Target, an ester cyclase from Actinomycetes: MKIWQRIALGAALTATVGGLTTAGAMANGKSSGSRPDGLAAAAASHWNGSAKVAANKRVVKAFMQDVLNEHNGAHATRYLTKDMQWHGGTVGTVAGRDNVTGLMTTVVTSIPDLHTEVKDIFGQGDEVVVRLVVTGTQEGPLLGIPASGRKVQWDAIDLYKLRDGKISEEWASEDFTAFLNDTGTYKAPWIQ

Starting minibinder, 63 residues: MSELEKAIEEFIKAYKEKYGEDADEDLLKAMVYAAKLIANIYGDEEAGKKYLKFFYDKFVKKR

This is the structural model for those sequences.
Amino acid sequence: MKIWQRIALGAALTATVGGLTTAGAMANGKSSGSRPDGLAAAAASHWNGSAKVAANKRVVKAFMQDVLNEHNGAHATRYLTKDMQWHGGTVGTVAGRDNVTGLMTTVVTSIPDLHTEVKDIFGQGDEVVVRLVVTGTQEGPLLGIPASGRKVQWDAIDLYKLRDGKISEEWASEDFTAFLNDTGTYKAPWIQ
Amino acid sequence: MSELEKAIEEFIKAYKEKYGEDADEDLLKAMVYAAKLIANIYGDEEAGKKYLKFFYDKFVKKR
Repeated sequence: MKIWQRIALGAALTATVGGLTTAGAMANGKSSGSRPDGLAAAAASHWNGSAKVAANKRVVKAFMQDVLNEHNGAHATRYLTKDMQWHGGTVGTVAGRDNVTGLMTTVVTSIPDLHTEVKDIFGQGDEVVVRLVVTGTQEGPLLGIPASGRKVQWDAIDLYKLRDGKISEEWASEDFTAFLNDTGTYKAPWIQ
Repeated sequence: MSELEKAIEEFIKAYKEKYGEDADEDLLKAMVYAAKLIANIYGDEEAGKKYLKFFYDKFVKKR
């Protein structure tokens, strides 16, 4: 079963369960008026939920800032598990930390002023979803598209899965029709 | 040895010759991985060599 077929089936099944969370306990824990022991216990009880989610969000933000916004493609290896899987839709799957590090290096070298602006970031369980806008100037070849020298901008929603504080899998849903239009490669029928 | 492997060896030599002890070993490894990845994705060693030429022009020739 190809990964794309699995992803489509998963979306149809709505496999995301409403967050199991001690969020109610967290809110009440802060307001409990309990002794310092009670505050420490409330904070500890949230580790497998909100604390882990917060830590995972920080890893994804650090990856985006260091690797993408500061153009340190080679640093990607520091954020990824050895068995990393990157799924780019019709671009295909890039397997392995070294290969994904190579991919990130091509991206930030071809668009040396690449900037990712986080619009929303959500986390649940081992997953983090980022909604972002990507901007830059395509100075080098990228994904088979010759260097255009043009400014580009596209929206993305990227889903990250983490394991032990590192990114183990990513589904990159990128609006490449905007990129293709901006570079003069292809104009989708809905683009005026 | 393939044509891509030969080009990679020449690129590594040229990069290290330019930067000496200032060579960024992580970046060098990542560029080599990128060239191999691109050749594999397109099933074409020339695609990998083209990316390696781009890296050479950007990091060795101009810098």

The site centres on a helical stretch of the target, from Asp98 to Ser110, flanked by Ala74, the strand residues Val91 and Val94, and a loop running from Glu139 to Gly144. The binder meets it with its second and third helices. Every structure described here, and every gain, loss or tie, is computed rather than measured.

## Variant 1: L37G+Y42F

The L37G+Y42F variant is predicted to bind better than the starting design. Binder Leu37 lay against target Val94, Asn99 and Leu103, whereas glycine makes no lasting contact. Phe42 keeps tyrosine's packing on target Leu143 and Gly144 but loses the hydrogen bond to the Gly144 backbone.

Elsewhere, binder Lys29 gains a salt bridge to target Asp98, and binder Tyr33 reaches Asn99. Removing bulk may let the helix settle more comfortably. Both mutations enter the running best.

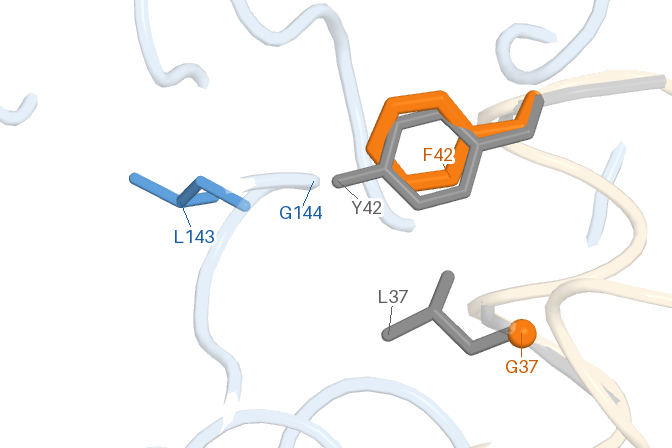
L37G+Y42F near target Leu143 and Gly144, with the old binder overlaid on the new pose, old side chains gray, new ones orange and target residues blue. Only one of the repeated predictions is pictured each time, with dashes for its possible hydrogen bonds; a bond that most other predictions lack is treated as absent in the text.

## Variant 2: A34G+Y51Q

When A34G+Y51Q is introduced, the modelled complex is much tighter. Binder Ala34 rested on target Gly102, while glycine only grazes Gly102, Leu103 and Thr106. Gln51 retains the contact with target Thr106 but gives up tyrosine's packing and backbone hydrogen bonds along Pro141 to Leu143.

The binder shifts, bringing its Ile38 onto Thr106 and its Phe54 onto Glu139. Smaller residues plausibly allow a closer fit, though neither mutation can be credited alone. Both are kept.

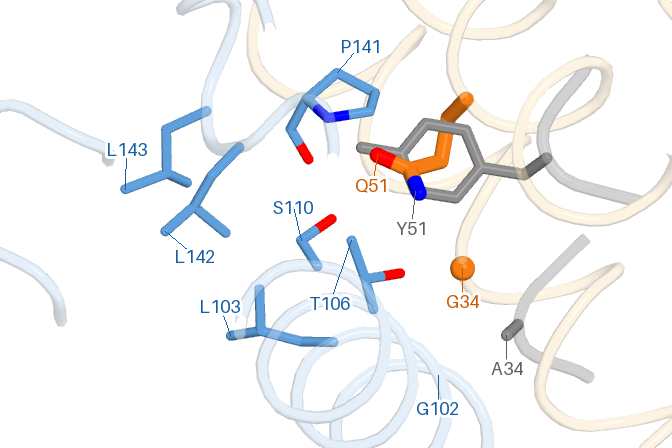
A34G+Y51Q beside target Gly102, Leu103, Thr106 and Pro141 to Leu143.

## Variant 3: I12M+G34W

According to the prediction, I12M+G34W makes the binder far worse at holding the target. No reliable pose emerges. Binder Ile12 had no stable contact, but Gly34 faced the target helix at Gly102, where a tryptophan probably has no room. The running best stands.

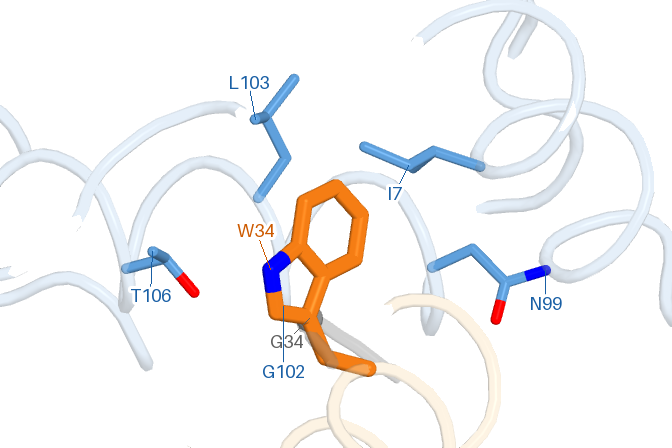
G34W with target Asn99, Gly102, Leu103 and Thr106.

## Variant 4: A30N+Q51I

Were the binder to take on A30N+Q51I, a large loss of binding would be expected. The model cannot place this variant with confidence, so its contacts are unknown. Binder Ala30 sat against target Ala74 and Thr105, a spot that may be too snug for asparagine, and isoleucine replaces the flexible, polar Gln51 beside Thr106. Either could be responsible, and both are dropped.

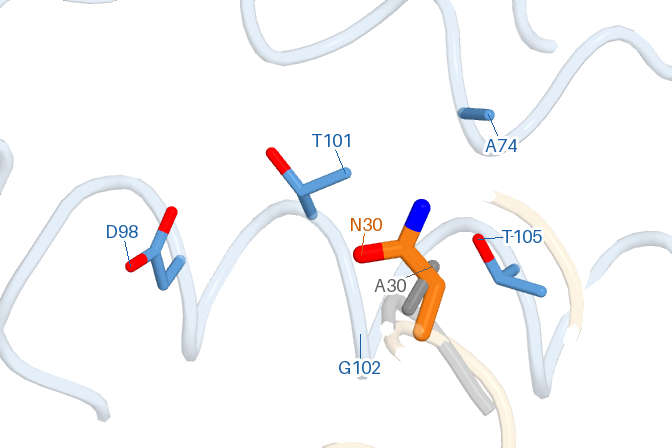
A30N with target Ala74, Thr101, Gly102 and Thr105.

## Variant 5: I41W+Q51E

For I41W+Q51E, the computed verdict is strongly detrimental. Binder Ile41 covered target Val91 and Val94. Tryptophan keeps Val91 and reaches Trp4 and Leu143, but leaves Val94. Glu51 only brushes target Thr106, Ser110 and Pro141.

The pose moves, and binder Ile38 loses Thr106. The large ring may pry the helix out of place, or the new charge may be unwelcome. Neither is retained.

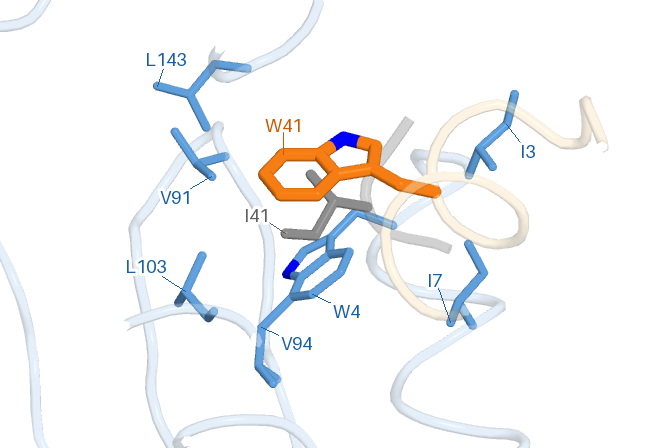
I41W among target Trp4, Val91, Val94 and Leu143.

## Variant 6: G34L+K36N

With G34L+K36N in place, the predicted complex is far weaker. No dependable pose is found. Binder Lys36 had no steady partner on the target, so suspicion falls on Leu34. As with tryptophan, a bulky side chain facing target Gly102 would probably hold the helices apart. The running best is unchanged.

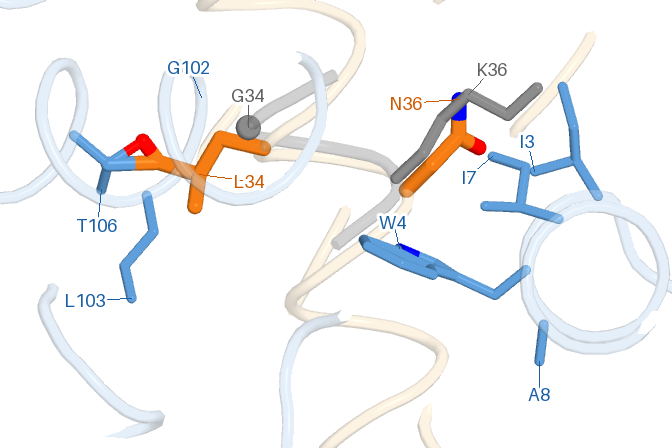
G34L+K36N with target Trp4, Ile7, Gly102, Leu103 and Thr106.

## Variant 7: K13R

The prediction is that K13R leaves the binder about as good at holding the target as before. Position 13 lies on the binder's first helix, and neither lysine nor arginine engages the target consistently. The pose shifts, but this swap of positive charges brings no clear advantage and is not adopted.

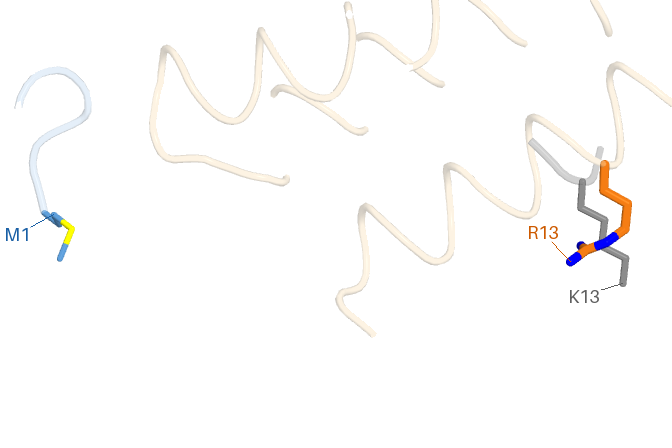
K13R with target Met1.

## Variant 8: F42Y+K58P

Taking on F42Y+K58P would bring a large predicted loss of binding. Restoring tyrosine at binder position 42 keeps target Gly144 but loses Leu143, and the original hydrogen bond does not return. Pro58 loses the contact lysine made with target Thr109.

The binder shifts, its Phe59 leaving Thr109 and its Ile41 leaving Val91. Proline lacks the backbone NH that a helix relies on, so it may distort the third helix. The pair is discarded.

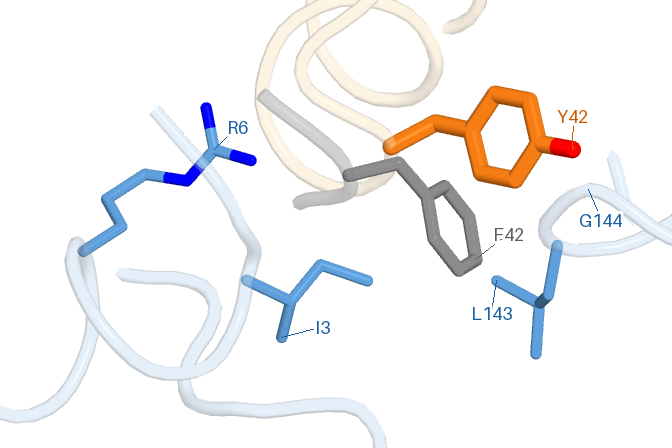
F42Y near target Leu143 and Gly144.

## Variant 9: A47I+D57E

The A47I+D57E variant is computed to be beneficial. Binder Ala47 made no regular contact, while the longer isoleucine reaches target Gly144. Position 57 stays clear of the target, although glutamate generally suits a helix better than aspartate.

Either effect might help, even as binder Ile38 loses target Thr106 and binder Lys58 loses Thr109. Both mutations join the running best.

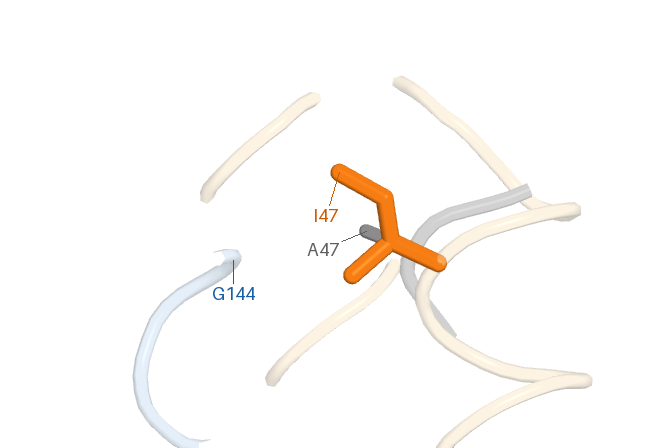
A47I next to target Gly144.

## Variant 10: E5W+Q51T

When E5W+Q51T is introduced, the modelled complex is weaker. Binder position 5 has no lasting target contact with either side chain. Gln51 leaned on target Thr106, whereas threonine only skims Thr106 and Pro141, perhaps because it is too short. Neither mutation is carried forward.

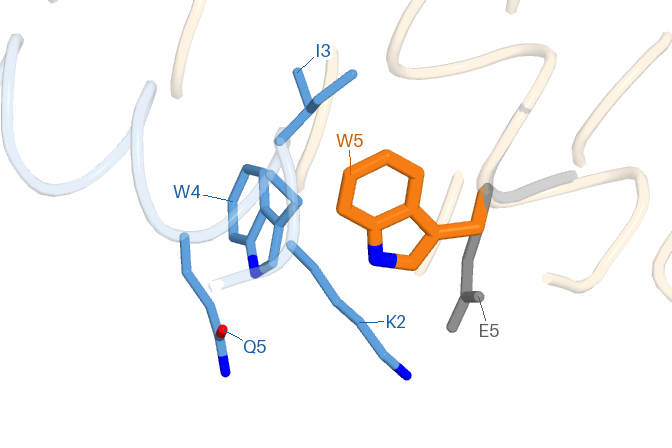
E5W near target Lys2 to Gln5, with the old binder overlaid on the new pose.

## Variant 11: L27A+A30P

By the prediction, L27A+A30P makes the binder worse at holding the target. Ala27 loses leucine's light touch on target Ala74 and Thr105. Pro30 keeps alanine's contacts with those residues and adds Thr101.

However, the pose changes and binder Phe42 comes off target Gly144. Proline may alter the second helix enough to offset its extra contact. The running best stays.

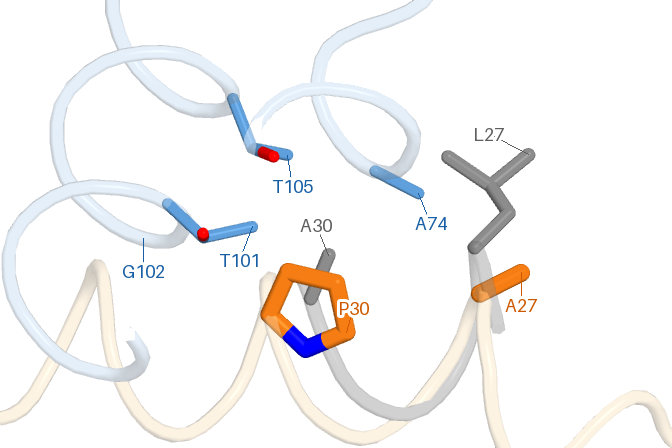
L27A+A30P with target Ala74, Thr101, Gly102 and Thr105.

## Variant 12: E5Y+N40Y

Were the binder to acquire E5Y+N40Y, the expected result would be a loss of binding. Neither position holds a steady contact with the target before or after, so the contacts do not explain the decline. Both tyrosines are set aside.

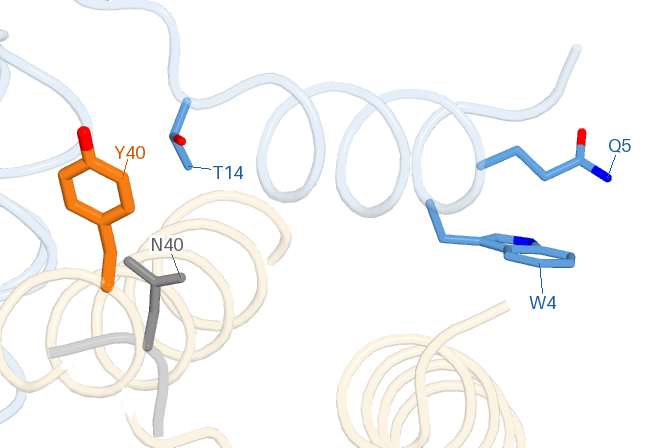
N40Y with target Trp4, Gln5 and Thr14.

## Variant 13: K36I+Q51V

The computed effect of K36I+Q51V is highly detrimental. Binder Ile36 finds target Trp4, outside the main site, where lysine had no stable partner. Binder Lys58 also regains Thr109. Val51, however, scarcely reaches target Thr106. As with threonine, a short, branched side chain seems a poor substitute for glutamine. The variant is dropped.

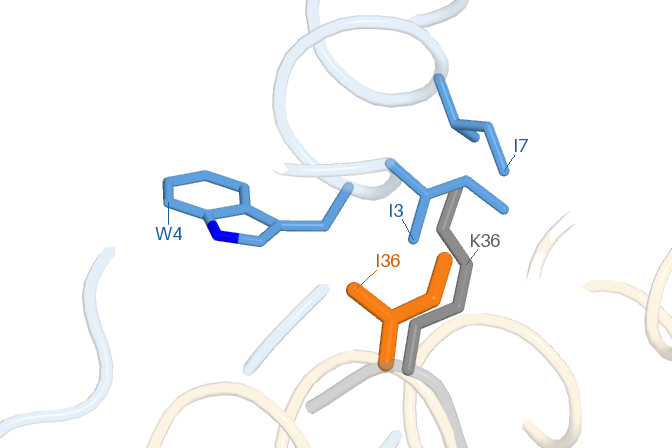
K36I beside target Ile3, Trp4 and Ile7.

## Variant 14: E45R+F54V

Introducing E45R+F54V gives a weaker predicted complex. Binder position 45 stays off the target with either charge. Phe54 spanned target Thr109, Ser110 and Glu139 to Pro141, but valine reaches only Pro141.

Binder Phe59 also loses Thr109, and binder Ile47 loses Gly144. Removing the ring that bridges the target's helix and loop is the likely cost, despite new contacts with Ala74 and Thr105. The running best holds.

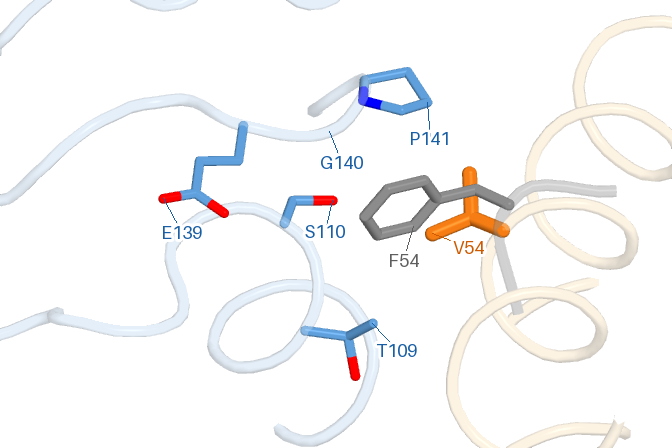
F54V with target Thr109, Ser110 and Glu139 to Pro141.

## Variant 15: M31L

According to the model, M31L makes the binder better at holding the target. Binder Met31 hardly met target Thr105, while leucine packs against it, a natural match for threonine's methyl group.

Binder Gln51 now also rests on target Pro141 and hydrogen-bonds to Ser110 and the Pro141 backbone. Binder Ile47 loses Gly144, so that contact appears dispensable. As the only mutation, M31L earns the credit and enters the running best.

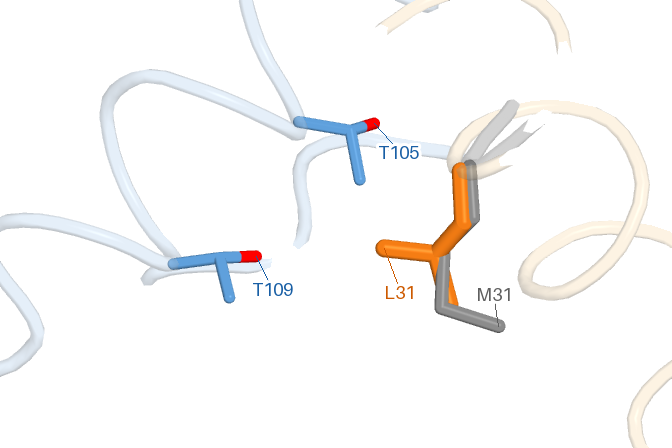
M31L beside target Thr105 and Thr109.

## Variant 16: L27F+F54Q

If the binder took on L27F+F54Q, predicted binding would fall sharply. No trustworthy pose results. Phenylalanine adds bulk where binder Leu27 only grazed target Ala74 and Thr105, and glutamine removes the broad ring lying between target Thr109 and Pro141. The earlier valine result suggests that this ring matters, though Phe27 may share the blame. Neither is kept.

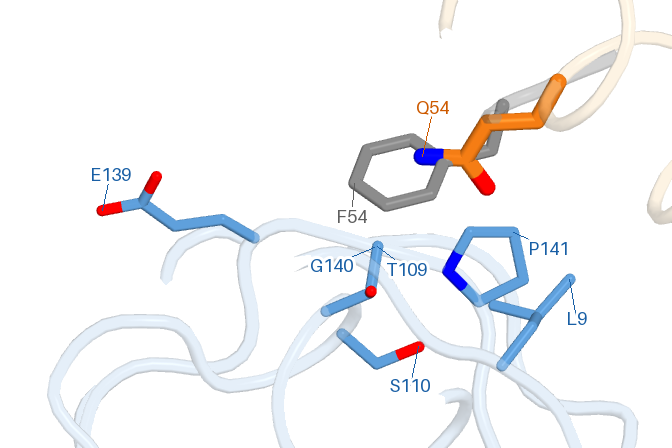
F54Q with target Thr109, Ser110 and Glu139 to Pro141.

## Variant 17: I41L+Q51E

For I41L+Q51E, the predicted verdict is detrimental. Binder Leu41 preserves the contacts with target Val91 and Val94 and adds Gly92. Glu51 stays on target Pro141 and hydrogen-bonds to the Leu142 backbone, but loses Thr106 and both of glutamine's hydrogen bonds.

Binder Ile38 also leaves Leu143, and binder Phe42 leaves Gly144. Glutamate lacks the amide NH₂ that can donate to a backbone carbonyl, which may explain the decline. The running best remains.

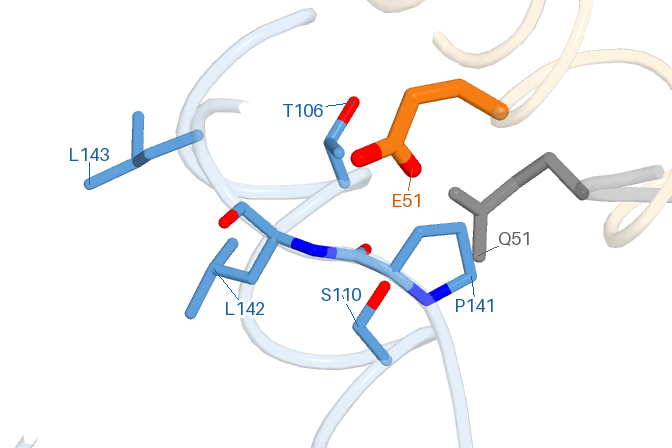
Q51E among target Thr106, Ser110 and Pro141 to Leu143.

## The resulting design

The best design overall is variant 15, carrying M31L+A34G+L37G+Y42F+A47I+Y51Q+D57E. It is predicted to bind far better than the start, with a confidently modelled interface.

Its sequence: MSELEKAIEEFIKAYKEKYGEDADEDLLKALVYGAKGIANIFGDEEIGKKQLKFFYEKFVKKR

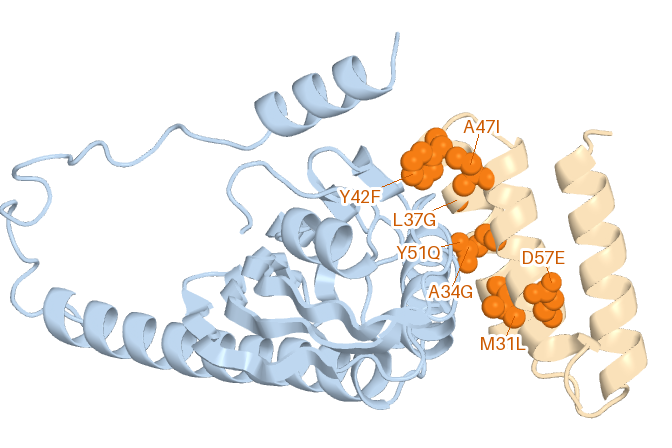
The final complex, with the target pale blue, the binder pale orange and side chains that differ from the start as orange spheres.

## What this target wants

The predictions favor a second helix that can lie close to the target, with glycine at binder positions 34 and 37 and alanine at 30. Around these, binder Leu31 packs on target Thr105, Ile41 on Val91 and Val94, Ile38 on Leu143, and Phe42 on Leu143 and Gly144. Binder Lys29 supplies a positive charge for target Asp98, and Tyr33 covers Asp98 and Asn99.

On the third helix, they favor a long, neutral, polar side chain at position 51, where glutamine hydrogen-bonds to target Ser110 and the Pro141 backbone. They also favor an aromatic ring at 54 to span the target's helix and loop, with binder Phe55, Lys58 and Phe59 gathered around target Thr109.

They disfavor bulk at 34, branched or acidic replacements for Gln51, loss of the ring at 54, prolines in the contacting helices, and added aromatics that have no partner on the target. Most of these mutations were tried in pairs, so their individual effects remain inferences.